# Tuning a nanobody against a PsbP C-terminal domain-containing protein

The target is a PsbP C-terminal domain-containing protein from Chitinophagaceae.

Target sequence: MKSFLFPFLLLLCSFQDPGYSSYCNNRFSFCIEYPTGFNKQQKPDNDDGMIFLSADKKTEVRAFGSLATEPFNELSQELEMAIDNKNVTYKTVKKDWFIISGTDKNGNIFYRKTVKKKINYMGTGETEVFQTLMITYPTSQKDVYSSFCSTIAKSL

Starting nanobody, numbered sequentially along the chain: QVQLQESGGGLVQPGGSLRLSCAASGFTLSDYNMGWFRQAPGKEREFVAASTWTGKFTNYADSVKGRFTISTDNAKNTVYLQMNSLNSGDTAVYYCAARLEFFRLDLRVDSVDYWGQGTQVTVSS

Modelled complex:
């Protein structure tokens, strides 16, 4: 009785989904969720975004903003650059956002969402920006991370 | 931790050439966009050149087009700046730069995420 219950409880704990932590970027006015246990990397000097690495360093969540300024202020131009050097197997394009997924040059799976949005940029009034979230993980870990992509994309 | 280390600066005669290198370390899984900026004494830091990590897309400041070439060697995690036909206006500290987002032609100081320490280039007669 005791031995059977003990292994069964440990097994149940091992199958729990990881929780999520939040990151908010004040410069570009967005928040995202990322899996708890990912390690926040060095803060960029201009606070454009953040990189989070899994404990094994094989999975990355990257979130960042940019100004949507002439001559590169259209979502279609952002998409053109985003698909460069990638094998895109999934693409959804809407008026103000796109999602793409596929494999990168290194054979990892990537999942990217980019949103074009108007924000009150640093208190200076209405400014168009791009907000980007990208998840990169090994194909061998697809079953672990494929469910995280939709949750993380919804947080943007 | 991302670190950028420039090398190859020095003293050169007008009309001469110089090649700068920037070795990058601590990069994560995804690519970074790379660039070069420069700062002359008493002036603001200004854009020189940018490249995507693959080298497929590049951009140059008007003052250096046709004279300077940015290139990458992904196997060595290194970006280069070949500077030809140098003149006194090219005298500056040259900084390697990197950012999280993919290539954009409008790389500006306020879009740079990581800076190198800088390397001095002096063009003198």
């Amino acid at each position: 009785m005791k031995s059977f219950l003990f292994p069964f409880l440990l097994l149940l704990c091992s199958f729990q989904d990881p929780g999520y932590s939040s990151y908010c970027n004040n410069r570009f006015s967005f928040c995202i969720e990322y899996p708890t246990g990912f390690n926040k990397q060095q803060k960029p000097d201009n606070d454009d975004g953040m990189i989070f690495l899994s404990a094994d360093k094989k999975t990355e969540v990257r979130a960042f903003g940019s100004l949507a300024t002439e001559p590169f202020n259209e979502l279609s131009q952002e998409l053109e650059m985003a698909i460069d050097n990638k094998n895109v197997t999934y693409k959804t394009v809407k008026k103000d956002w796109f999602i793409i997924s596929g494999t990168d040059k290194n054979g990892n799976i990537f999942y990217r969402k980019t949103v074009k949005k108007k924000i009150n940029y640093m208190g200076t009034g209405e400014t168009e920006v791009f907000q980007t979230l990208m998840i990169t993980y090994p194909t061998s870990q697809k079953d672990v991370y494929s469910s995280f992509c939709s949750t993380i994309a919804k947080s943007l | 931790q991302v670190q950028l280390q420039e090398s190859g600066g020095g003293l050169v005669q007008p009309g001469g050439s110089l090649r700068l290198s920037c070795a990058a370390s601590g990069f994560t899984l995804s690519d970074y966009n790379m660039g070069w900026f420069r700062q002359a004494p008493g002036k603001e830091r200004e854009f020189v050149a940018a490249s995507t990590w693959t080298g497929k897309f590049t951009n140059y400041a008007d003052s250096v087009k046709g004279r300077f070439t940015i290139s990458t060697d992904n196997a060595k995690n290194t970006v280069y700046l070949q500077m030809n036909s140098l003149n006194s206006g090219d005298t500056a500290v040259y900084y390697c730069a990197a950012r999280l987002e993919f290539f954009r032609l409008d790389l500006r100081v306020d879009s740079v995420d990581y800076w190198g320490q800088g390397t001095q280039v002096t063009v003198s007669s």

Every structure and binding change here is a computer prediction, not an experimental observation.

## Trial 1: K56→R

The mutation K56→R in CDR2 leaves predicted binding about the same. The lysine already rests against the target's D84, and arginine adds a salt bridge to it. The charges match, but the pairing brings no clear benefit, so the starting design remains the current lead.

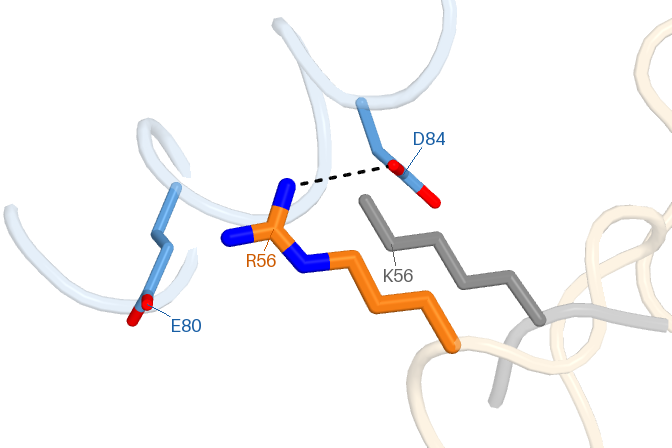
K56→R near target E80 and D84, with the old side chain gray, the new one orange and target residues blue. In every panel, a dashed line is a polar contact in that particular model; the text follows the consensus of the predictions, so the two can differ.

## Trial 2: L29→Y, K56→Y, L100→Y, V112→Y

With L29→Y, K56→Y, L100→Y and V112→Y, the nanobody is far less likely to bind, by the model. No reliable binding arrangement emerges. In the current lead, CDR1's L29 lies against target K58 and T59, while CDR3's L100 nestles among target G49, I51, R62 and F64. Bulky tyrosines may crowd these sites, though no single mutation can be blamed.

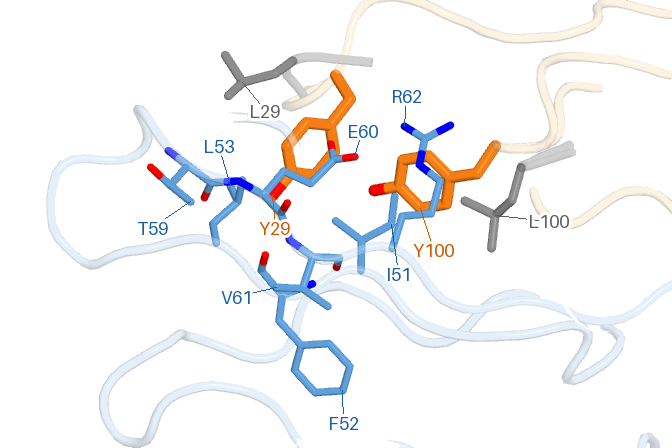
L29→Y and L100→Y overlaid on the earlier pose, near target I51, L53, E60 and R62.

## Trial 3: T54→D, F103→L, R108→H, D110→G

The combination of T54→D in CDR2 with F103→L, R108→H and D110→G in CDR3 comes out behind in the prediction. Its placement on the target is uncertain. Glycine cannot keep D110's salt bridge to target R27, and replacing T54, which touches target N85, puts a negative charge near target D84. Either could contribute.

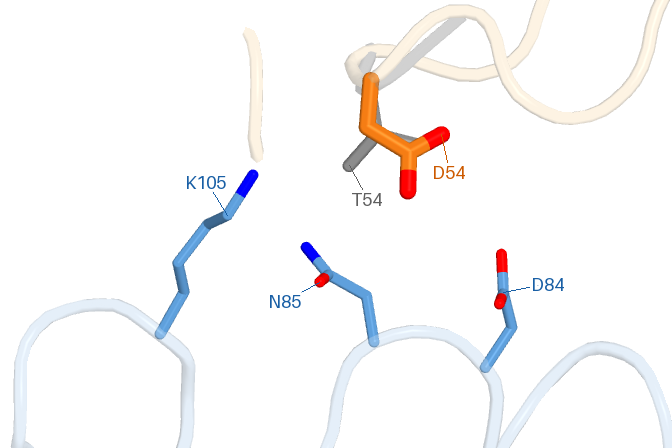
T54→D overlaid on the earlier pose, near target D84, N85 and K105.

## Trial 4: S30→K

For S30→K in CDR1, the predicted effect is negative, and the model cannot settle on a pose. The small serine hydrogen-bonds to target E60 and T136, and its backbone to target R62. Lysine might seem a good partner for E60, but it is probably too long here and brings positive charge close to R62.

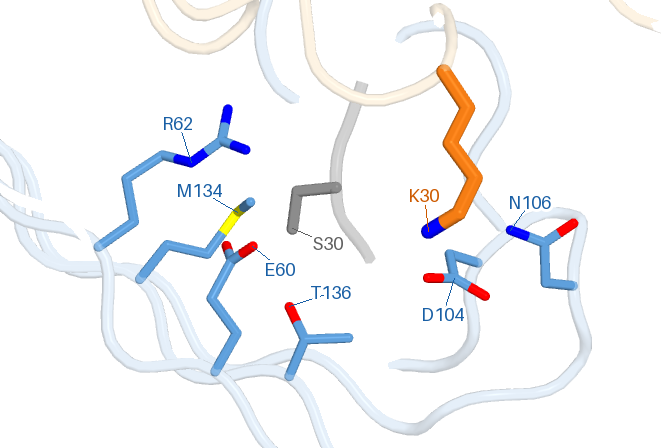
S30→K overlaid on the earlier pose, near target E60, R62 and T136.

## Trial 5: K56→R, L105→W

Together, K56→R and L105→W are predicted to diminish binding. CDR3's L105 leans on target F72, whereas the variant has no dependable pose. Since K56→R alone is neutral, suspicion falls on the tryptophan, which may be too large for this spot.

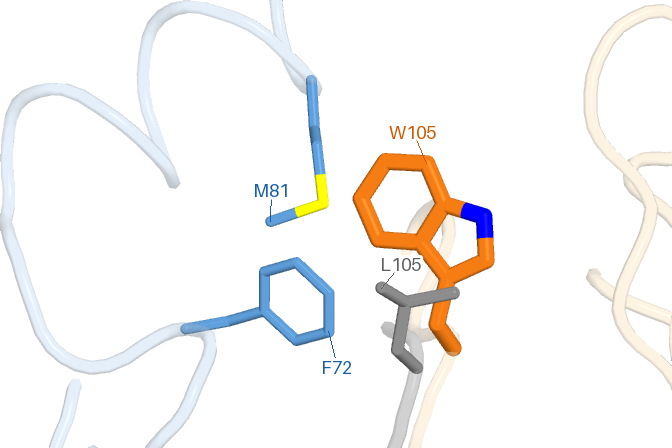
L105→W near target F72 and M81.

## Trial 6: K56→R, L107→F, R108→G, D113→S

K56→R, joined by L107→F, R108→G and D113→S in CDR3, is predicted to stabilize the complex. This variant becomes the current lead.

The binder's D113 sits uncomfortably close to another negative charge, target D48. Serine replaces that repulsion with a hydrogen bond and keeps the backbone pairing with target D45. Next door, binder Y114 and W115 gain hydrogen bonds to target Q42 and D45. R56 again pairs with target D84, while F107 and G108 make no lasting contact. Serine offers the clearest chemical explanation, but this trial does not isolate it.

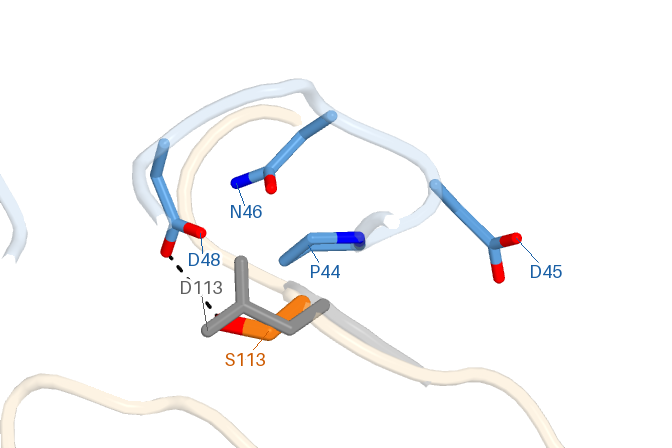
D113→S beside target P44, D45, N46 and D48.

## Trial 7: S113→A

S113→A comes out behind the current lead in the prediction. Alanine keeps the backbone pairing with target D45 and touches target P44, but has no hydroxyl to offer target D48. The neighboring hydrogen bonds from binder Y114 and W115 also vanish. Serine seems to do more than simply remove a charge.

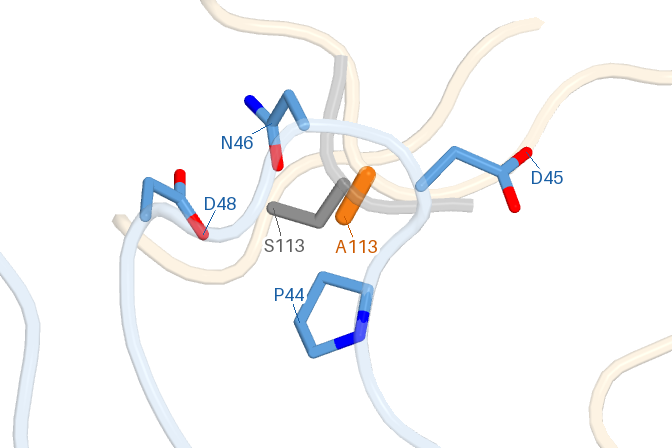
S113→A beside target P44, D45, N46 and D48.

## Trial 8: L29→I

The model makes L29→I less likely to bind. Leucine touches target K58 and T59 and makes a backbone hydrogen bond to target E60, while isoleucine holds no stable contact. Binder T28 and S30 also lose their bonds to E60. Branching closer to the backbone may suit this stretch of CDR1 poorly.

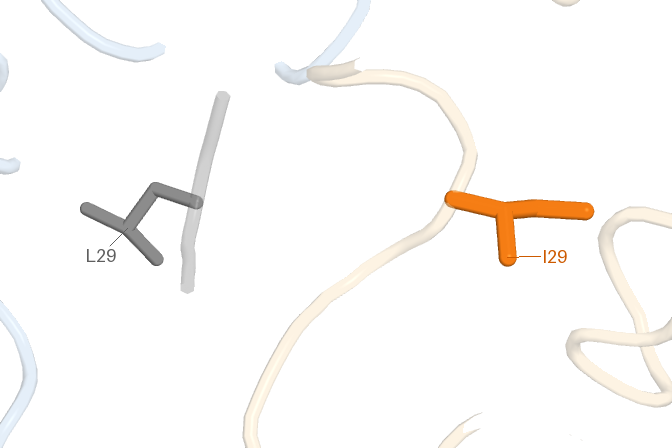
L29→I with the old binder overlaid on the new pose, and no target residue near enough to draw.

## Trial 9: N33→T

N33→T in CDR1 is predicted to boost binding greatly, and it becomes the current lead. Neither residue makes lasting contact with the target, so the effect looks indirect. In CDR3, F102 now reaches target A82 and K86, and F103 meets target E78. Threonine may help position that loop against the target's helix. The gain comes even though binder T28 and S30 lose their hydrogen bonds to target E60.

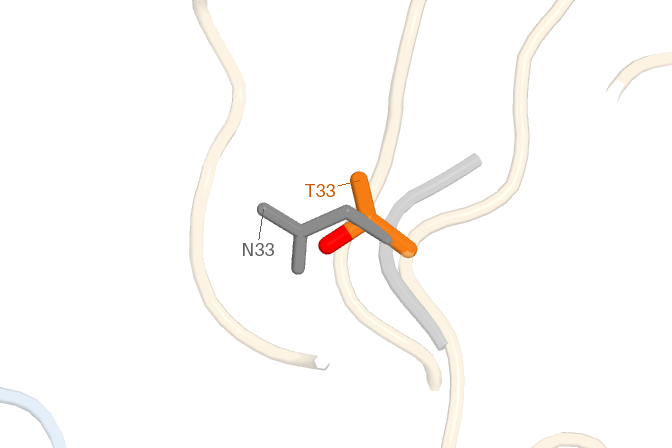
N33→T, with no target residue near enough to draw.

## Trial 10: L100→Y, Y114→Q

The predicted effect of L100→Y with Y114→Q is strongly negative. Y100 still touches target I51 and F64, but loses leucine's contact with target G49 and its backbone bond to target R62. Q114 gives up tyrosine's hold on target Q42 and P44. The nanobody shifts, and its F102 and F103 lose their newly gained contacts. Both mutations could share responsibility.

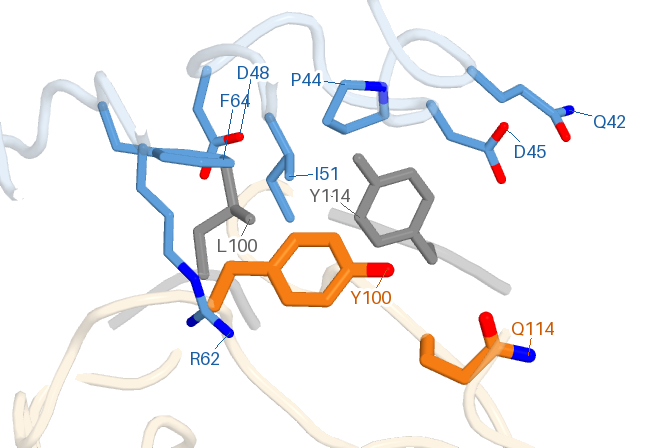
L100→Y and Y114→Q near target Q42, P44, I51, R62 and F64.

## Trial 11: R104→N

R104→N in CDR3 is predicted to destabilize the complex severely. Arginine lies against target F72 and forms a salt bridge with target E78. Asparagine, shorter and uncharged, does neither and only grazes target S66. The position appears to need reach and positive charge.

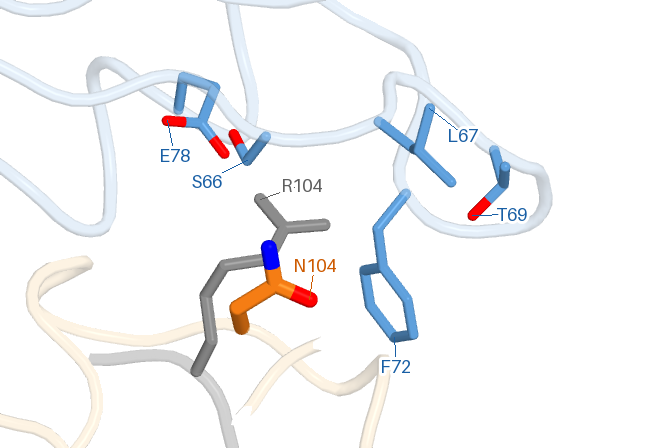
R104→N near target S66, F72 and E78.

## Trial 12: L100→D

With L100→D, the design falls far behind in the prediction, and no credible pose is found. Leucine covers a largely nonpolar patch that includes target I51 and F64. Burying a carboxylate there, near target D48, is probably costly even with target R62 close by.

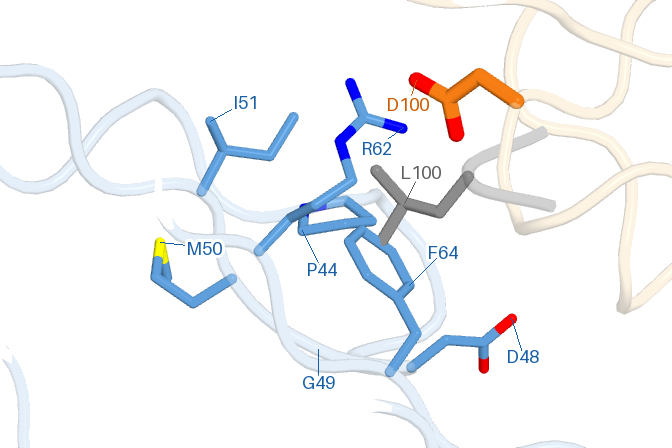
L100→D near target D48, G49, I51, R62 and F64.

## Trial 13: E101→Y, F102→H

E101→Y and F102→H in CDR3 make binding much less likely, by the model. Tyrosine keeps contact with target F64 and removes a negative charge near target E78, but sacrifices the salt bridge to target R112. Histidine merely brushes target M81, where phenylalanine lay against target A82, N85 and K86. Either loss could matter.

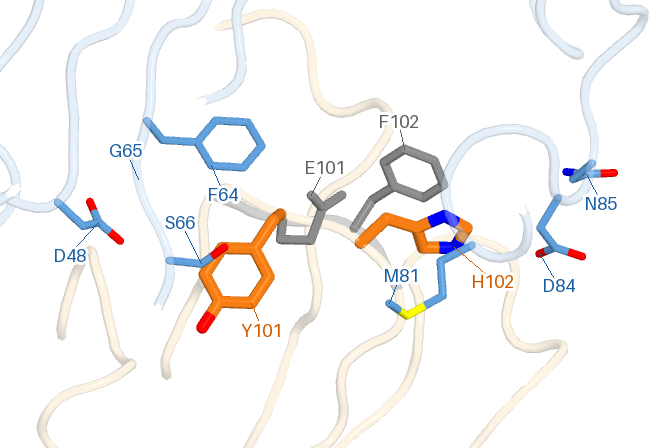
E101→Y and F102→H near target F64, S66, M81 and N85.

## Trial 14: D31→F, L100→I, D106→Q, D110→F

The set D31→F, L100→I, D106→Q and D110→F is predicted to diminish binding sharply. Locally, much survives: F31 and I100 keep their backbone bonds to target R62, and I100 still covers target I51 and F64. Binder position 106 has little contact to lose. However, F110 drops the backbone bond to target R27, binder E101 loses target R112, and binder F102 leaves target A82 and K86. CDR3 seems to sit less well, though the responsible mutation is unclear.

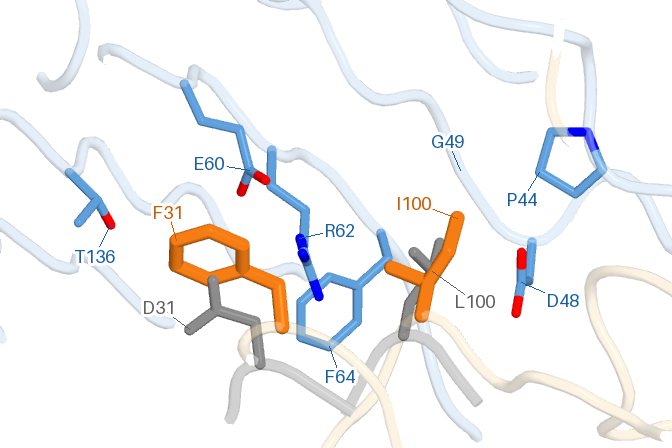
L100→I and D31→F near target D48, E60, R62 and F64.

## Trial 15: R99→K, F103→M

For R99→K with F103→M, both in CDR3, the predicted effect is negative. R99 only skims target S66, and lysine makes no lasting contact. F103 spreads its ring over target E78, M81 and A82, whereas methionine lands on target D84. Binder E101 and F102 lose contacts too. The ring may help anchor the loop, although the change at 99 could also disturb it.

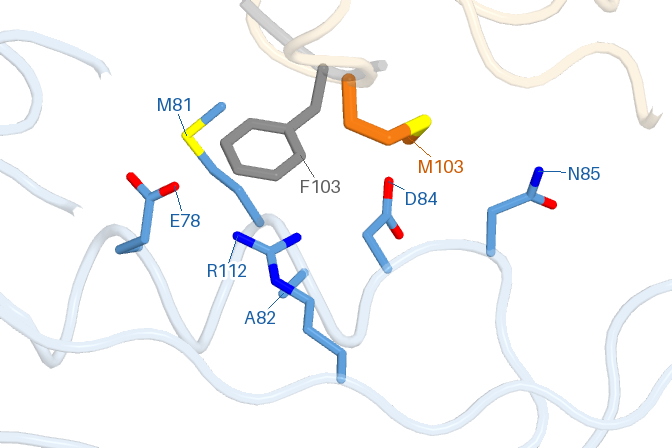
F103→M near target E78, M81, A82 and D84.

## Trial 16: S113→D

S113→D, which restores the starting residue, is predicted to destabilize the complex badly. The model finds no trustworthy pose. Serine's hydrogen bond to target D48 presumably gives way to repulsion between aspartates. This single reversal supports a real role for serine in trial 6.

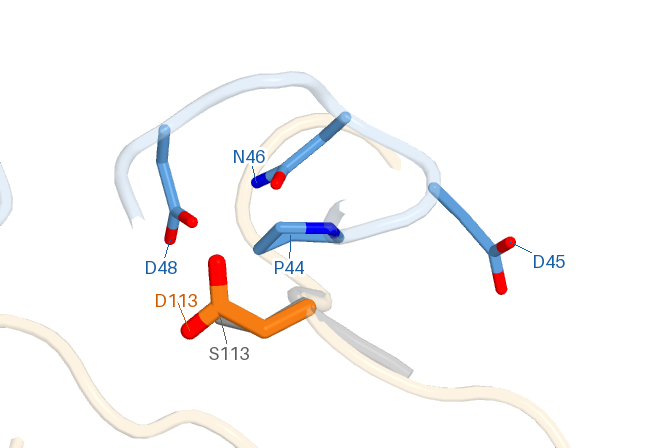
S113→D overlaid on the earlier pose, near target P44, D45, N46 and D48.

## Trial 17: G26→D, R104→K

G26→D in CDR1 and R104→K in CDR3 come out ahead in the prediction, and both are kept. Lysine gives up arginine's contact with target F72 but preserves the salt bridge to target E78, suggesting that charge is what counts here. G26 only brushes target L53, and D26 makes no lasting contact, but nearby binder T28 gains contact with target I51 and regains its hydrogen bond to target E60. The credit cannot be divided between the mutations.

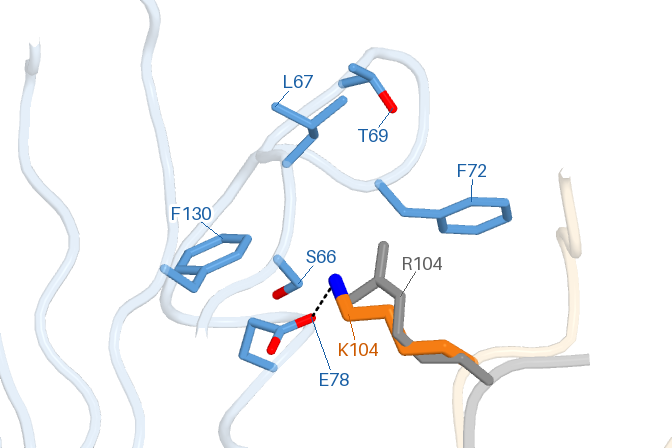
R104→K near target S66, F72, E78 and F130.

## The best design

The trial 17 design is the best overall and is predicted to bind far better than the start, with a confidently modelled interface. It carries G26→D, N33→T, K56→R, R104→K, L107→F, R108→G and D113→S.

Final sequence: QVQLQESGGGLVQPGGSLRLSCAASDFTLSDYTMGWFRQAPGKEREFVAASTWTGRFTNYADSVKGRFTISTDNAKNTVYLQMNSLNSGDTAVYYCAARLEFFKLDFGVDSVSYWGQGTQVTVSS

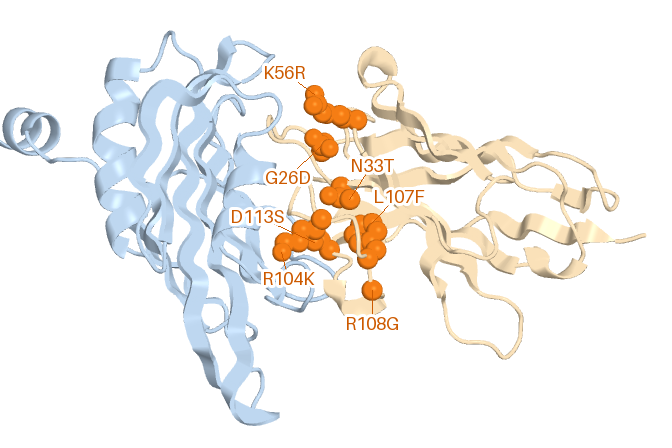
The final complex, with the target pale blue, the binder pale orange and the mutated side chains as orange spheres.

## What this target wants from a binder

The predictions favor an interface carried mainly by CDR3. They favor leucine at binder position 100 against target I51 and F64, a long positive side chain at 104 for target E78, and serine at 113 for target D48. Phenylalanines at 102 and 103 against the target's helix, E101 opposite target R112 and Y114 by target P44 also look worth keeping, though these are changed only in combinations.

In CDR1, the predictions favor leucine at 29, a small hydrogen-bonding serine at 30 near target E60 and T136, and threonine at 33, which seems to act indirectly. In CDR2, lysine and arginine at 56 serve about equally well beside target D84.

The model disfavors negative charge at binder positions 100 and 113, a short neutral residue at 104, lysine at 30, isoleucine at 29, alanine at 113 and probably tryptophan at 105.